The surface covered by the binder lay on the β-strands of a general stress protein from Polyangiaceae, one with an FMN-binding split barrel domain. It offered a nonpolar patch of methionine, valine and cysteine, along with aromatic rings, serines and several charged side chains.

Target sequence: MSELHALLREFDTAMLVTMTPEGLMRGRPMEIQEPAELMDCDLWFVTEDEAAKTGEIAREHQVAVCCYRPRDRAYISISARATIERNEEKIRSLWKPSWKAWLPAGPTHPHAALLKLYVERAEYWEPEGGRLRVLYEKAKALVQRRSAEDKLNPPKHI

Starting binder, a 65-residue miniprotein: MLSLLALAALAAMLAFPGNAEVEMKPSSSGSSSSKDKDKDKDGWVKLTLIREDTGETREVWVRLN

This is the structural model for those sequences.
């Protein structure tokens, strides 16, 4: 996780992708917030709670984030679960002027919320080598699968 | 390698500079020109990308594995 956070500081632009109830994917620019300021998630954003207006994200928790750095055409791809947390106190205490792009009414913007992400997999891509590098992968599902395979493949000494 | 959501995000950022809001949907069939026929069998998906503010549309191929 710390490698992912360190690398993300080198990217200015992020697109968050969600799925509508109709099965469409929608992407929008978002600003990744400093991970040290909110320790109960892996990544976080400020946003309007679209579920209160449209009901979209309240139904589904799987999201993707893509970061692109035009300078060297590098990419980060993140698969994560997301939750919405309404917390007016934290939003006021953490408030930054740049957040007006998403919350124009300021720290008391209606339906202001924290979008908290729990990363499942993060990958880094470079165009020069065409190489994929896995920055993070949640081990719980992989550990369970390997444990099942170990029980099914006990001896490999032959 | 990447989830469909992650690949869609990457495609949208490459197709529409300026980070506009983008609607993305799978095209129904992968029927394409003869040069793209191998992609349909190798797990490629065709996506239609729509820039919300202009209606500009792009089609891209992404690989799910």
């Amino acid at each position: 996780m710390s490698e992912l956070h360190a690398l993300l500081r080198e990217f200015d632009t992020a697109m968050l992708v969600t799925m509508t109830p109709e099965g469409l994917m929608r992407g929008r620019p978002m600003e990744i917030q400093e991970p040290a300021e909110l320790m109960d998630c892996d990544l976080w954003f400020v946003t309007e709670d679209e579920a209160a207006k449209t009901g979209e994200i309240a139904r589904e928790h799987q999201v993707a984030v893509c970061c692109y750095r035009p300078r060297d055409r590098a990419y980060i791809s993140i698969s994560a679960r997301a939750t919405i947390e309404r917390n007016e106190e934290k939003i006021r205490s953490l408030w930054k002027p740049s957040w007006k792009a998403w919350l124009p009414a300021g720290p008391t913007h209606p339906h202001a919320a924290l979008l908290k992400l729990y990363v499942e997999r993060a990958e880094y891509w470079e165009p020069e080598g065409g190489r994929l590098r896995v920055l993070y992968e949640k081990a719980k599902a992989l550990v369970q699968r390997r444990s099942a395979e170990d029980k099914l493949n006990p001896p490999k000494h032959i | 390698m990447l989830s469909l959501l992650a690949l869609a995000a990457l495609a949208a950022m490459l197709a529409f500079p300026g980070n506009a809001e983008v609607e993305m949907k799978p095209s129904s069939s992968g029927s394409s020109s003869s040069k793209d026929k191998d992609k349909d069998k190798d797990g490629w998906v065709k996506l239609t990308l729509i820039r919300e503010d202009t209606g500009e549309t792009r089609e891209v191929w992404v690989r799910l594995n």

Nothing was measured at the bench; every structure and every effect on binding was a model's prediction. At each step a script changed the best binder so far, called the incumbent, and the variant was compared with it.

Taken on its own, the first change, Met13Lys in the binder's first helix, was predicted to disfavor binding. Neither version could be placed reliably on the target, so no contacts explained the difference. The starting design remained the incumbent.

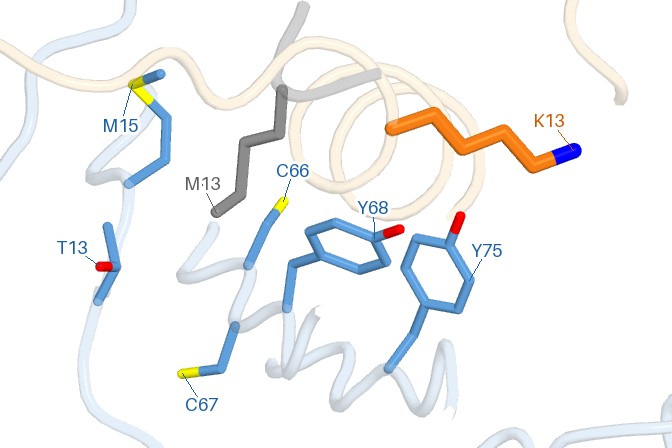
Met13Lys, with the old side chain gray, the new one orange, and target residues including Met15, Cys66 and Tyr68 blue. Throughout, dashed lines are the polar contacts of just the one model drawn; the text counts only contacts that most of the models share.

Per the run, Leu5Met in the same helix boosted predicted binding and was kept. The binder now took up a defined position, with Met5 against target Val17, Thr18, Met19, Met25 and Val63. Unbranched, flexible methionine may have fitted this largely nonpolar patch better than forked leucine.

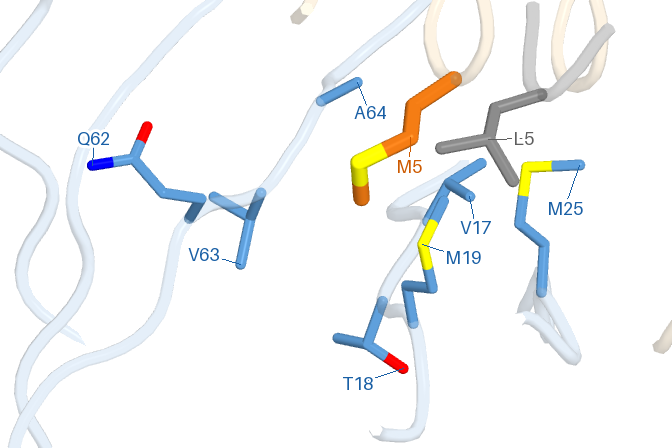
Leu5Met among target Val17, Thr18, Met19, Met25 and Val63.

Our model suggested that Glu21Val, in a binder loop, severely hindered recognition, and it was discarded. Glutamate had rested against target Arg28, whereas the variant had no dependable placement. Losing an acid beside arginine may have mattered in this background, though one contact hardly explained so large a drop.

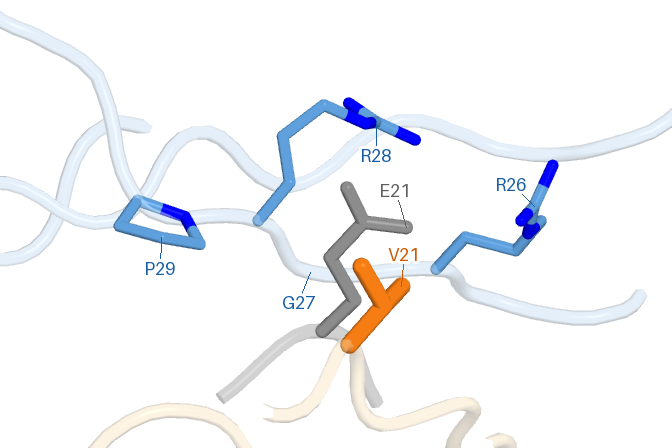
Glu21Val beside target Arg26, Gly27, Arg28 and Pro29.

Ala9Gln with Leu10Lys was computed to be highly unfavorable for binding and was rejected. Binder Ala9 had touched target Met15 and Cys66, and binder Leu10 had met target Cys66, Tyr68 and Tyr75. No clear binding mode survived. Long polar side chains probably suited this water-avoiding surface poorly, but either change could have been responsible.

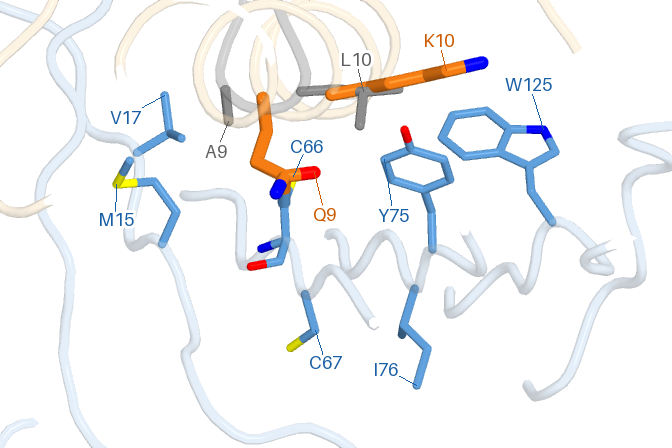
Ala9Gln and Leu10Lys with target Met15, Cys66, Tyr75 and Trp125.

With Glu23Tyr in the binder's first strand, recognition was expected to continue essentially unaltered. Position 23 traded contact with target Leu24 for target Arg26, and binder Leu2 reached target Glu123. The exchange apparently brought little net benefit, and the incumbent stayed.

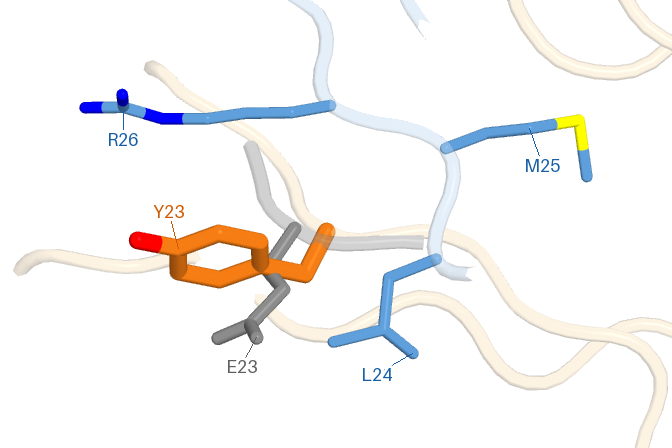
Glu23Tyr beside target Leu24, Met25 and Arg26.

Taken together, Met5Ala and Ala20Met were predicted to disfavor binding strongly, and neither was kept. Binder Met5 had filled the patch around target Val17, while binder Ala20 had only grazed target Met15, Gly27 and Pro29. The variant could not be positioned with confidence. Lost packing at position 5 was a plausible cause, but so was added bulk in the loop.

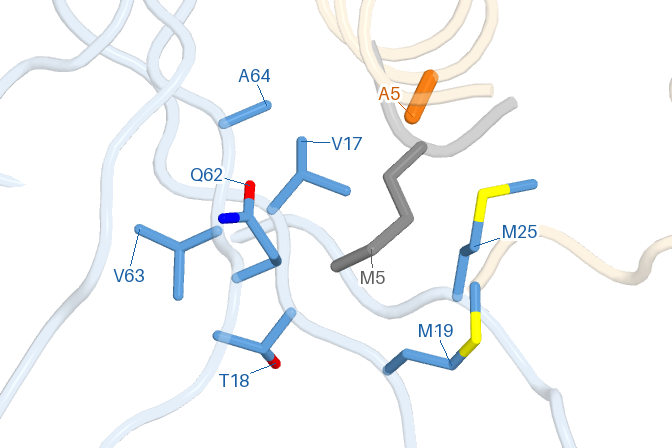
Met5Ala among target Val17, Met19, Met25 and Val63.

In the next step, Met1Ser boosted computed binding and joined Leu5Met in the incumbent. Neither residue at the binder's tip held a lasting contact with the target, so the interface offered no explanation.

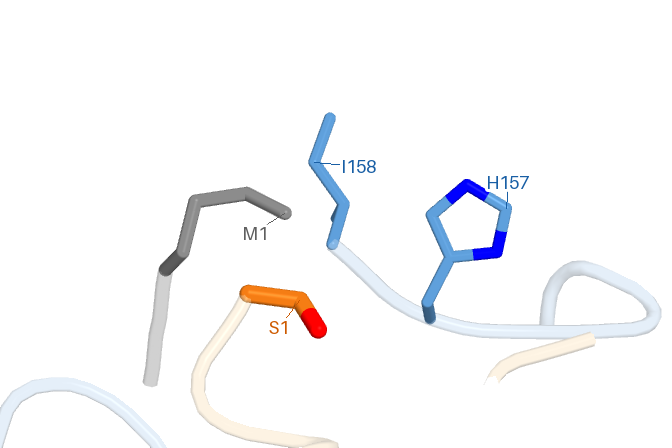
Met1Ser with target His157 and Ile158.

The model suggested that Met5Ala with Met13Lys greatly hindered recognition, and the incumbent stood. Binder Met5 had covered its patch, now including target Ala64, and binder Met13 had lain on target Met15, Cys66 and Tyr68. Shortening one and charging the other left no reliable pose, probably because nonpolar packing was lost, although their shares could not be separated.

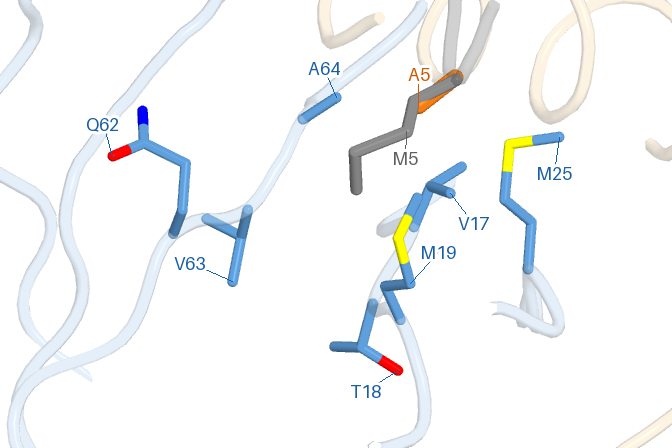
Met5Ala with target Val17, Thr18, Met25, Val63 and Ala64.

Leu14Phe with Val22Gln was predicted to be very unfavorable and was dropped. Binder Leu14 had leaned on target Tyr68, and binder Val22 had made a backbone-to-backbone hydrogen bond with target Gly27. The variant's placement was uncertain. Glutamine favors strands less than valine does and might have loosened that pairing, or the larger phenylalanine might have crowded the target's tyrosine.

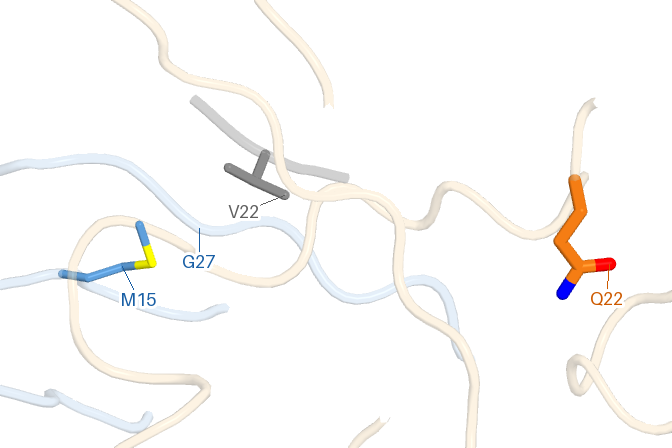
Val22Gln, laid onto the earlier design's pose, with target Met15 and Gly27.

With Ala9Gly and Glu23Tyr both made, recognition was expected to improve, and the pair was carried forward. Binder Gly9 only brushed target Met15, Val17 and Cys66, loosening alanine's contacts, while binder Tyr23 kept target Leu24 and added Arg26. Binder Leu2 shifted from target Ser79 to Ser77 and Glu123, and binder Met5 and Leu10 left target Ala64 and Tyr68, respectively. Since tyrosine alone had been neutral earlier, glycine may have let the helix settle differently, or the two may have worked together.

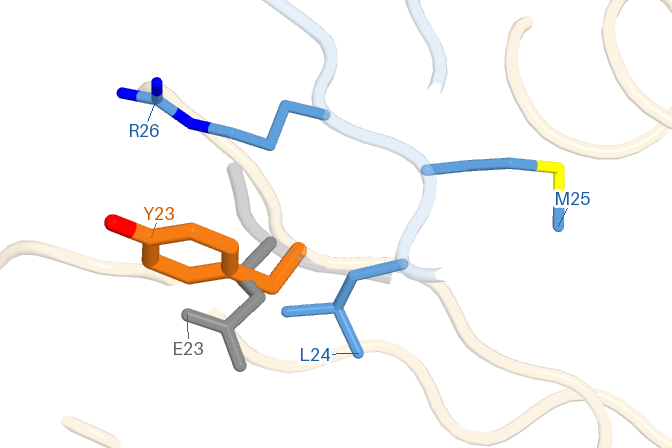
Glu23Tyr with target Leu24, Met25 and Arg26.

On its own, Val22Ile appeared binding-neutral in the model and was not adopted. The hydrogen bond to target Gly27 persisted, though binder Leu2 lost target Ser77. That bond used only backbone atoms, and the two β-branched residues presumably supported it equally well.

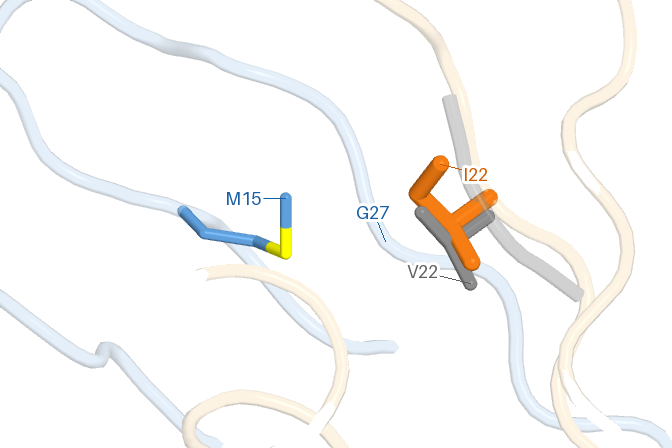
Val22Ile beside target Met15 and Gly27.

Per the run, Ala6Val in the helix was neutral for predicted binding, leaving the incumbent in place. Alanine had skimmed target Ala64, Cys66 and Ser77, and valine pressed on Ser77. Meanwhile binder Leu2 gave up target Ser77 and Glu123 for Ser79, so the extra bulk seemed merely to redistribute contact.

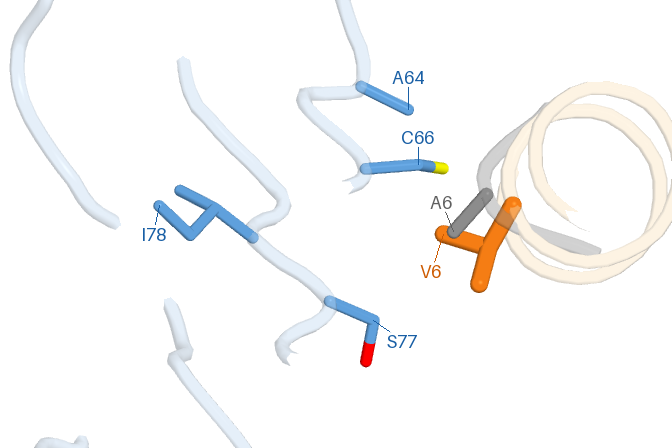
Ala6Val with target Ala64, Cys66, Ser77 and Ile78.

Our model suggested that Leu14Ser with Ala20Pro enhanced recognition, and both entered the incumbent. Serine touched target Tyr68 more faintly than leucine had, and proline, like alanine, only grazed target Met15, Gly27 and Pro29. Binder Asn19 gained a hydrogen bond to the backbone of target Ala14, while binder Leu2 lost target Ser77. Proline may have stiffened the loop in a useful shape, but neither change was tested alone.

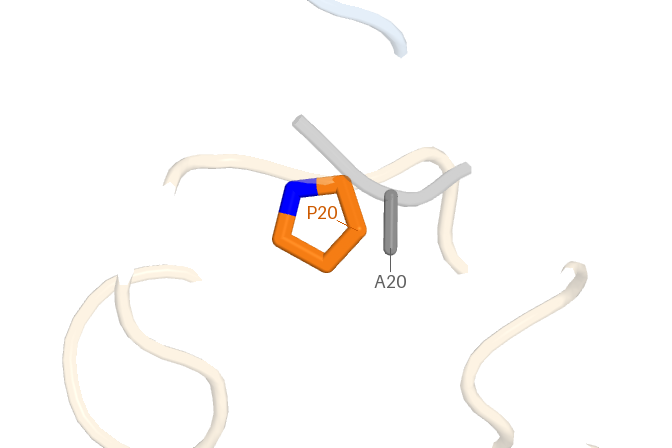
Ala20Pro, with no target residue near enough to be drawn.

Ser3Thr was computed to be neutral for binding and was set aside. Neither side chain engaged the target consistently, so the added methyl group probably had little to act on.

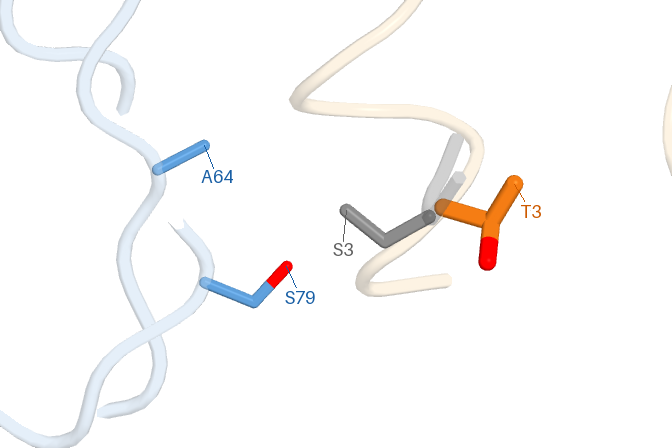
Ser3Thr with target Ala64 and Ser79.

Once Leu2Thr and Glu21Val were made, recognition was predicted to improve, giving a new incumbent. Binder Leu2 had no stable contact in this comparison, whereas threonine, with its hydroxyl group, packed against target Glu123 and hydrogen-bonded to it. Binder Val21 kept target Arg28 and added Arg26, plausibly along their nonpolar stems. Binder Ser3 and Tyr23 gained hydrogen bonds to target Ser79 and Arg26, respectively; binder Leu10 reached target Ser77, and binder Met5 left target Met19. Glu21Val alone had fared very badly, so its effect apparently depended on Thr2 or on the changes adopted in between.

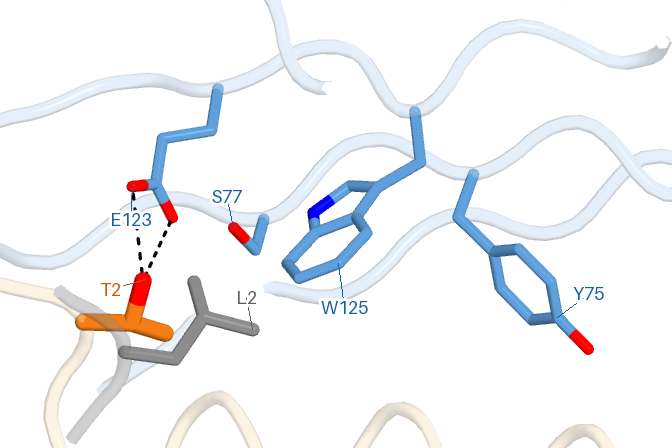
Leu2Thr with target Tyr75, Ser77, Glu123 and Trp125.

Taken by itself, Arg58Lys in the binder's third strand was modelled as binding-neutral and was not retained. It preserved the positive charge at a position with no persistent target contact before or after.

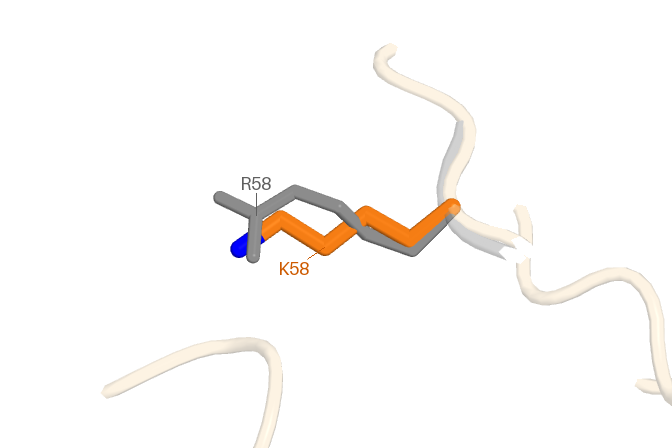
Arg58Lys, with the old binder laid onto the new pose and no target residue close enough to draw.

In the run, Tyr23Pro with Lys25His sharply compromised predicted binding and was rejected. Binder Tyr23 had lain against target Leu24 and Arg26, hydrogen-bonding to the latter, and binder Lys25 had also touched target Leu24. The variant found no convincing placement. Proline removed the aromatic ring and, lacking a backbone NH, may have disrupted the strand, though histidine could have contributed.

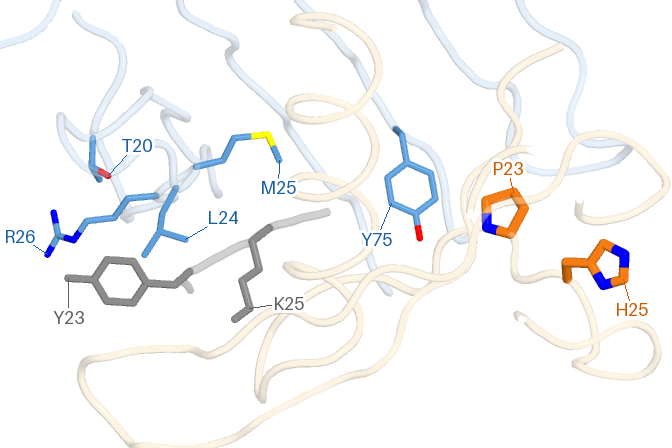
Tyr23Pro and Lys25His, laid onto the earlier design's pose, near target Leu24, Met25 and Arg26.

The best design overall carried Met1Ser, Leu2Thr, Leu5Met, Ala9Gly, Leu14Ser, Ala20Pro, Glu21Val and Glu23Tyr. Its predicted binding was far better than that of the start, and its interface was modelled with confidence.

Final sequence: STSLMALAGLAAMSAFPGNPVVYMKPSSSGSSSSKDKDKDKDGWVKLTLIREDTGETREVWVRLN

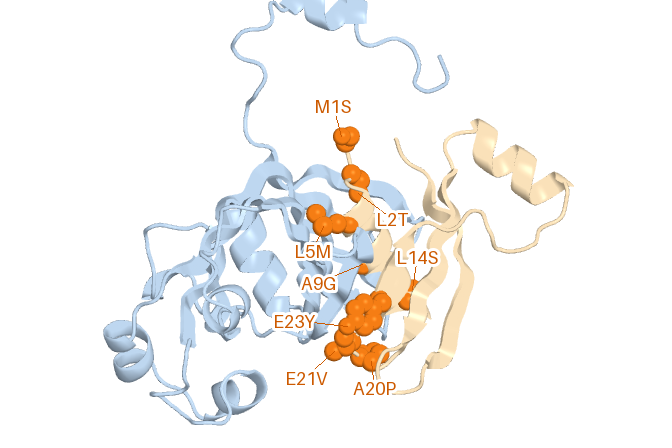
The whole final complex, with the target pale blue, the binder pale orange, and side chains differing from the start as orange spheres.

The predictions favored a binder that laid a nonpolar helix face across the target's sheet. Methionine at binder position 5, the clearest single gain at the interface, covered target Val17, Met25 and Val63. Binder Leu10 met target Cys66, Tyr75 and Trp125, and binder Met13 met target Met15, Cys66 and Tyr68, while position 9 stayed small. Around this core, small hydroxyl residues at binder positions 2, 3 and 14 hydrogen-bonded to target Glu123, Ser79 and Tyr75, respectively.

They also favored an intact strand beside the helix, with the backbones of binder Val22 and Met24 paired to target Gly27 and Met25, and either valine or isoleucine serving at position 22. In the preceding loop, binder Asn19, followed by proline, bonded to the backbone of target Ala14. Target Arg26 was engaged by binder Val21 and Tyr23 and by a salt bridge from binder Glu52.

The variants to avoid, by these predictions, shortened binder Met5, put long polar or charged side chains at positions 9, 10 or 13, or placed glutamine at 22 or proline at 23. Most of those warnings came from paired changes and remained inferences, and position 21 showed that a change disfavored in one background could belong to a better design in another.